Nanobody design against a DUF302 domain-containing protein

The site on this gammaproteobacterial protein posed a mixed chemical problem: a helix carrying greasy I20 among polar E16, S19 and T23, beside a strand offering both backbone hydrogen bonds and the hydrophobic V29 and I32. All structures and binding outcomes here were computed, not measured.

Target: MYCVMTTEKTFEQACEALSITVTSIPFGVLHIHDLGATLRSKGFDFAEECRVFEVCGPGDASRVLAADMRLNMALPCRISVFTEQGQVKIGMIEPVYLLSCLTDDAAIQTVAAEVQAKLTRAIEQAAQ

Starting nanobody: QVQLQESGGGLVQPGGSLRLSCAASGSISSFFAIGWYRQVPGKERELVATIARSGYTFFADSARGRFTISRGNAKNTVYLQMNNLKPEDTAVYYCWSQKTMVNSEQTWGQGTQVTVSS

Residues are numbered sequentially along each chain, not by an antibody scheme. Changes always refer to the binder.

Round 1. The changes were F32→T + T50→R + Y56→F + F58→L. In CDR1, F32 had touched target E16, S19 and I20. In CDR2, T50 had met I20, Y56 both A17 and I20, and F58 the target's I20, T21, S24 and Q125. With these introduced, the predicted verdict was impairment. R50 gained hydrogen bonds and F56 reached further, but T32 hardly met the helix and L58 kept only I20. Lost aromatic packing may have outweighed the gains.

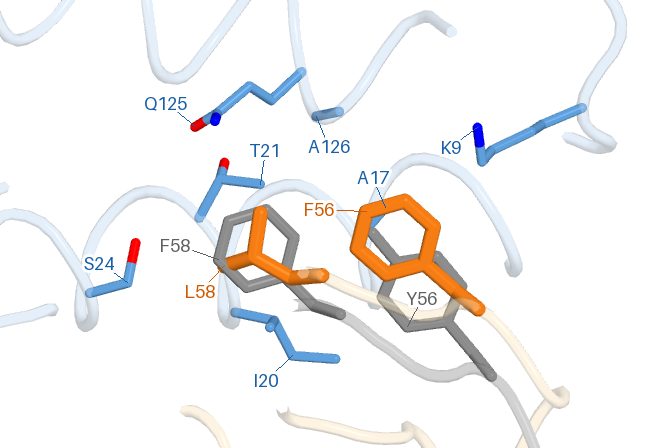
Y56→F and F58→L near target A17, I20, T21 and S24, with old side chains gray, new ones orange and target residues blue. Only one of the repeated predictions is pictured each time, with dashes for its possible hydrogen bonds; only those that persist from model to model count as bonds in the text.

Round 2. F58→S alone replaced the ring lying across target I20, T21, S24 and Q125. The computed effect was a large drop in engagement relative to the best design so far, still the starting sequence. Serine only grazed I20, probably being too small and polar to cover this patch.

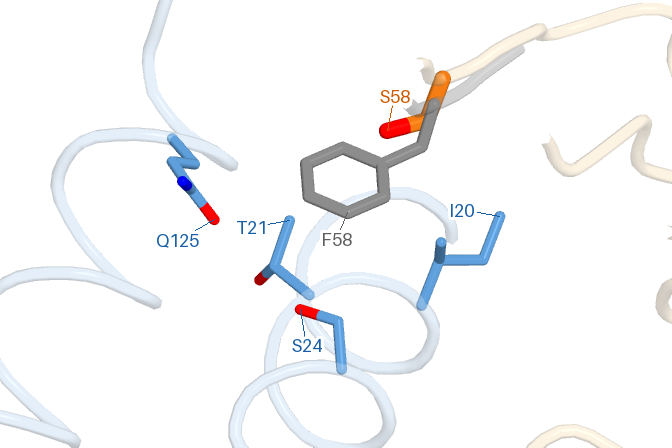
F58→S with target I20, T21, S24 and Q125.

Round 3. A52→V enlarged a CDR2 residue that had rested against target E16. For this variant, predicted affinity improved, and the change was kept. Valine reached target I20, a more natural partner for a hydrocarbon side chain. In CDR3, M101 also gained a backbone hydrogen bond to target S19, and V102 added target L30 and H31.

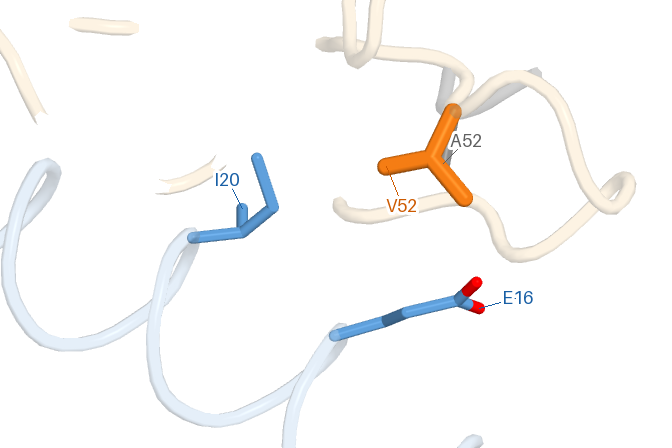
A52→V with target E16 and I20.

Round 4. F58→H + V102→T altered the ring on target I20, T21 and S24 and the valine along target V29, L30, H31 and I32. The prediction showed a regression from the best design so far. H58 touched I20 and Q125, while T102 retained only V29 and I32. Packing had thinned at both positions, so either could have been responsible.

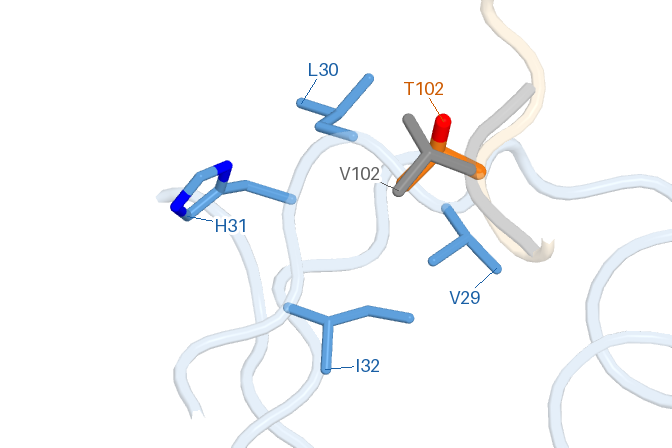
V102→T with target V29, L30, H31 and I32.

Round 5. S54→R replaced a CDR2 serine hydrogen-bonded to target E16. When modelled, it appeared to leave binding about the same, and it was not kept. Arginine formed a salt bridge with E16, but binder V52 and Y56 both lost target I20. The charge pair may simply have offset the lost packing.

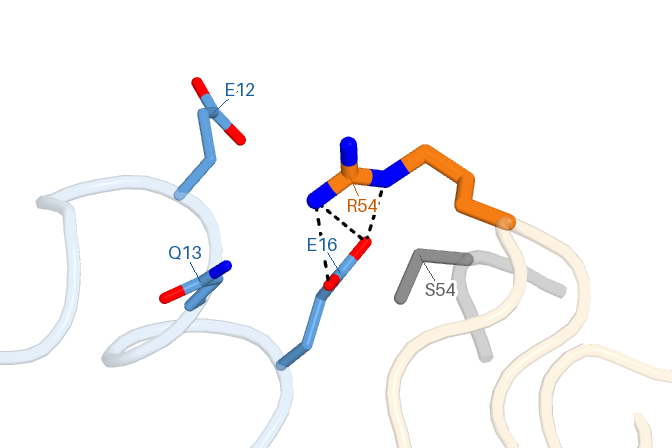
S54→R with target E12, Q13 and E16.

Round 6. F58→H, on its own, exchanged the ring covering target I20, T21 and S24. This form was predicted to grip less tightly. Histidine held only I20, suggesting that a smaller, more polar ring could not substitute for phenylalanine. This change could also have accounted for the decline in round 4.

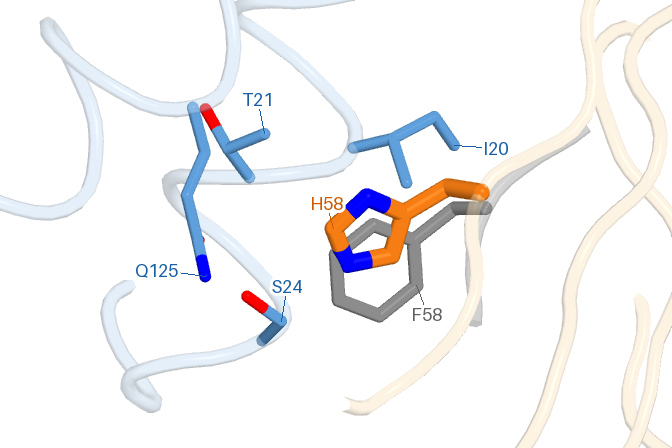
F58→H with target I20, T21, S24 and Q125.

Round 7. S54→R + V102→T replaced the serine bonded to target E16 and the valine along target V29 to I32. With both introduced, the computed verdict was improvement, and they were carried forward. R54 paired with E16 and touched target E12, while T102 preserved valine's strand contacts. Since R54 alone had been neutral, threonine apparently helped in this background. Its similar shape with an added hydroxyl may have suited a partly exposed strand, though the contacts did not establish why.

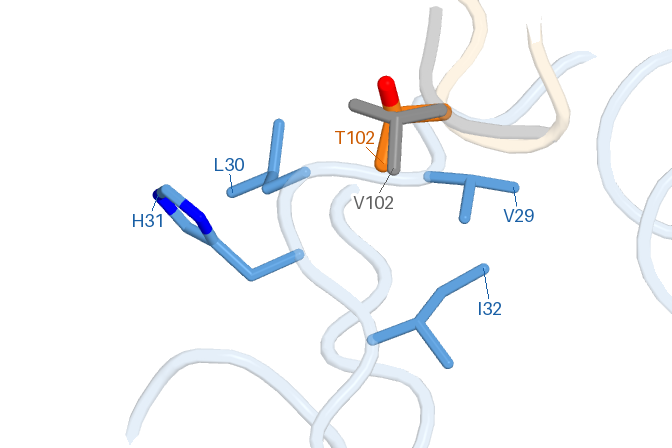
V102→T beside target V29, L30, H31 and I32.

Round 8. M101→V + N103→F both lay in CDR3. M101 had packed against target C15, S19, I32 and F53, while N103 had hydrogen-bonded to target T23 and the backbone of F27 and V29. Predicted engagement was sharply reduced. V101 reached only I32. F103 touched G28 and L30 and kept the backbone pairing with V29, but had no amide for the other bonds. Both losses plausibly contributed.

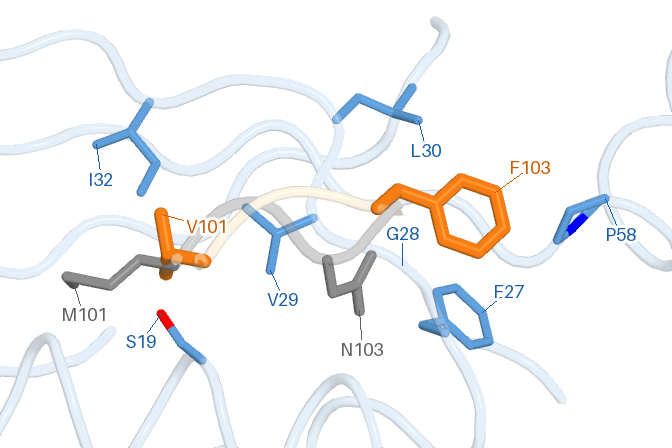
M101→V and N103→F with target S19, F27, G28, V29, L30 and I32.

Round 9. The changes were F31→L + V52→A + R54→S + T102→V. F31 had made no lasting contact, V52 had touched target E16, R54 both E12 and E16, and T102 the target strand. For this variant, computed affinity declined. L31 stayed off the target, A52 still touched E16, S54 traded the salt bridge for a hydrogen bond, and V102 lacked H31. Undoing the earlier gains was the likely cause.

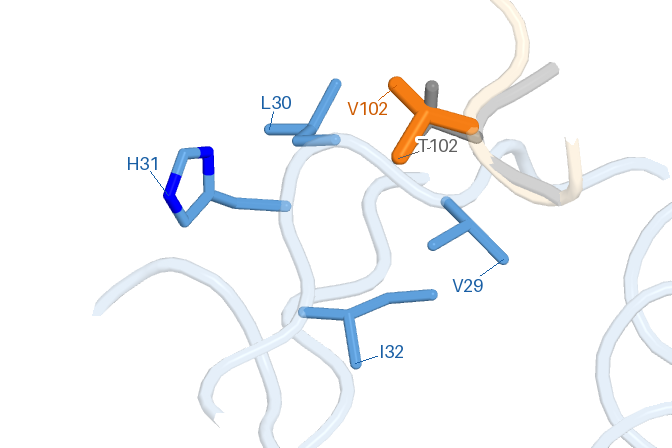
T102→V with target V29, L30, H31 and I32.

Round 10. The changes were F31→L + V52→F + Y56→H + T100→N. Neither F31 nor T100 had steadily touched the target; V52 had met target E16, and Y56 target K9, Q13 and A17. The prediction showed an improvement on the best design so far, and all four were kept. F52 spanned E16 and I20, and binder W96 also reached I20. H56 retained only Q13, while L31 and N100 made no lasting contact. Better cover of I20 was a plausible reason, although this round isolated no single change.

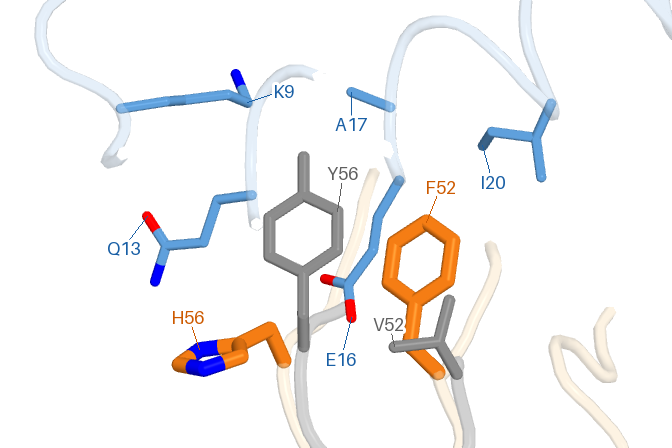
V52→F and Y56→H with target K9, Q13, E16, A17 and I20.

Round 11. F32→S removed the CDR1 ring resting on target E16 and S19. In the model, this appeared to impair binding severely. Serine made no steady contact, and binder M101 lost its backbone hydrogen bond to S19. The ring may have both covered the helix and braced CDR3.

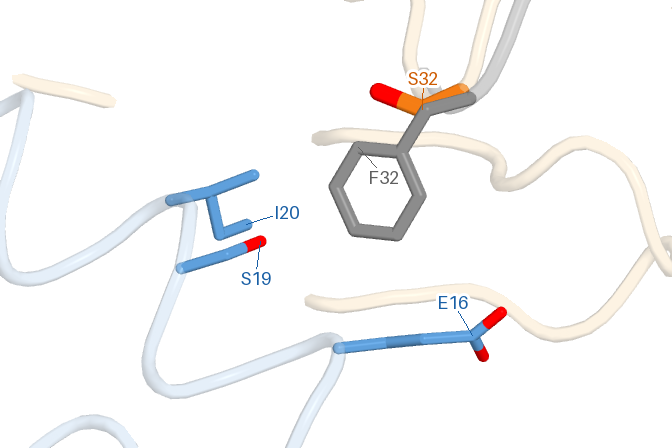
F32→S with target E16, S19 and I20.

Round 12. F32→H + T102→M replaced the same ring on target E16 and S19, and the threonine on target V29, H31 and I32. This form was predicted to grip far less tightly. M102 kept those strand contacts. H32 hydrogen-bonded to S19, but binder Q98 and M101 lost their own bonds to it. The new bond seemed a poor trade for phenylalanine's packing, though methionine could not be cleared.

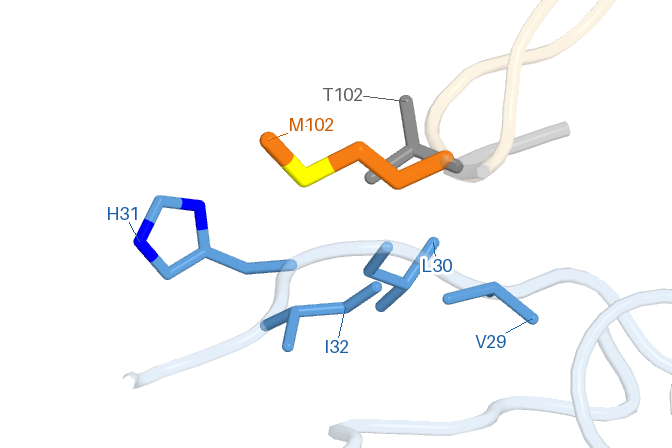
T102→M with target V29, L30, H31 and I32.

Round 13. M101→I changed the side chain lying against target C15, E16, I32 and F53. With it introduced, the predicted verdict was marked impairment. Isoleucine touched only S19 and I32, and binder N103 lost hydrogen bonds to target T23 and F27. Like valine in round 8, it branched close to the backbone and probably lacked methionine's flexible reach between helix and strand.

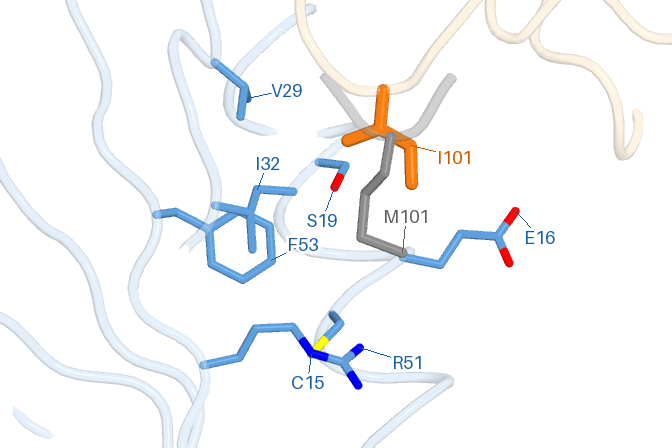
M101→I with target C15, E16, S19, I32 and F53.

Round 14. A33→W + N103→M replaced a CDR1 alanine that just brushed target I20 and the asparagine bonded to target T23, F27 and V29. Computed engagement was greatly reduced. No reliable bound arrangement emerged, so new contacts could not be read. Crowding by tryptophan and loss of the amide were both possible causes.

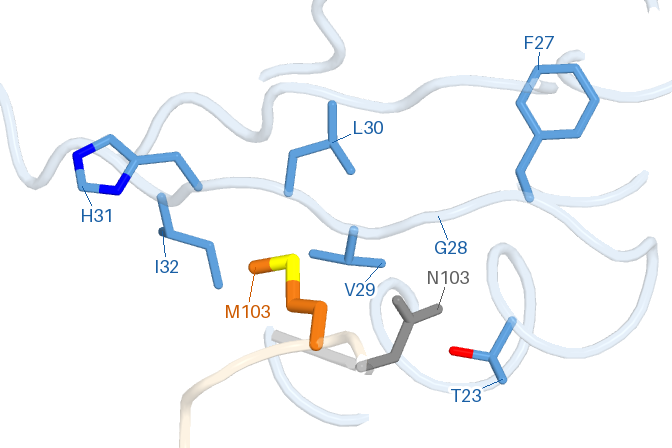
N103→M laid onto the earlier design's pose, with target T23, F27, G28 and V29.

Round 15. F52→V shrank the side chain spanning target E16 and I20. For this variant, predicted affinity declined. Valine scarcely reached either residue, binder W96 lost I20, and binder F58 lost target T21 and Q125. This supported a contribution from F52 in round 10 and, with round 3, suggested that larger hydrophobic groups filled this space better.

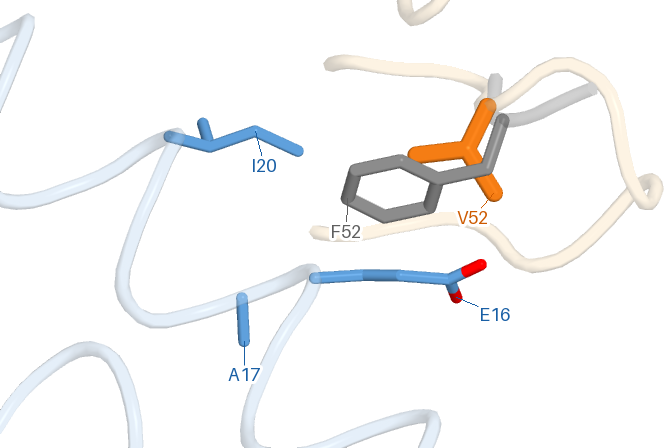
F52→V with target E16, A17 and I20.

Round 16. The changes were F32→L + F52→L + F58→V + T102→I. F32 had covered target E16 and S19, F52 E16 and I20, F58 A17, I20, T21 and Q125, and T102 V29, H31 and I32. The prediction showed a large regression from the best design so far. Both leucines touched E16 and I20, but V58 kept only A17 and I102 lost V29. Binder R53 gained a salt bridge to E16 without rescuing the design. Aliphatic groups apparently covered the helix less well than rings, although the changes were not separated.

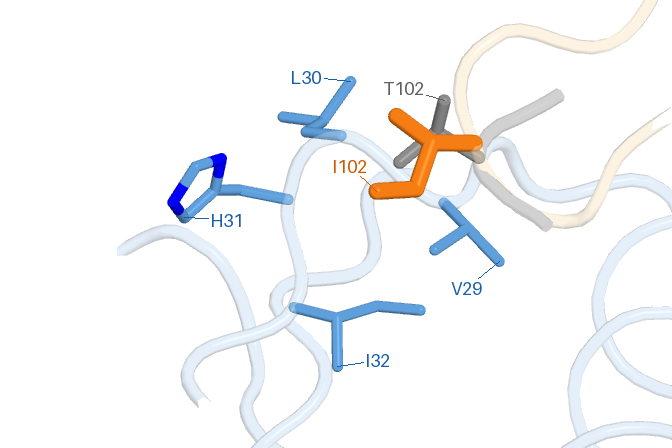
T102→I with target V29, L30, H31 and I32.

The best design overall came from round 10 and was predicted to bind far better than the start, with a confidently modelled interface. It carried F31→L + A52→F + S54→R + Y56→H + T100→N + V102→T.

Final nanobody: QVQLQESGGGLVQPGGSLRLSCAASGSISSLFAIGWYRQVPGKERELVATIFRRGHTFFADSARGRFTISRGNAKNTVYLQMNNLKPEDTAVYYCWSQKNMTNSEQTWGQGTQVTVSS

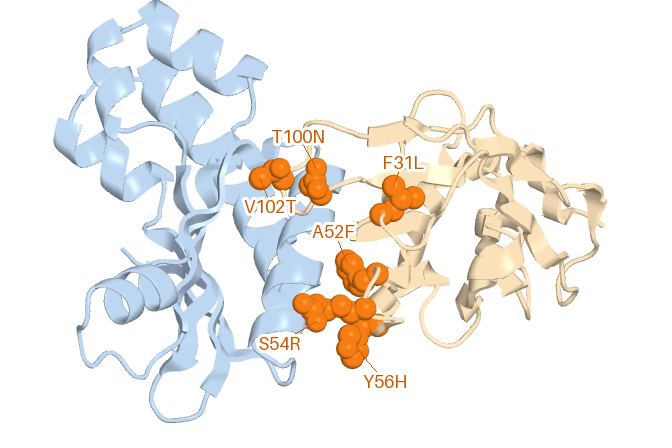
The final complex, with the target pale blue, the binder pale orange and side chains that differ from the start as orange spheres.

The predictions favored phenylalanines at binder positions 32, 52 and 58, covering the target helix from E16 to T21 around I20. In CDR3 they favored long, flexible M101 reaching target C15, I32 and F53, and N103 hydrogen-bonding to target T23 and the F27 and V29 backbone, though N103 was never changed alone. T102 along the strand was favored together with R54 near target E12 and E16. Evidence for L31, H56 and N100 individually was lacking. The changes to avoid were smaller or more polar replacements for the three rings, early branching at 101, and probably loss of the amide at 103. New salt bridges or hydrogen bonds did not bring a predicted gain on their own when packing was surrendered.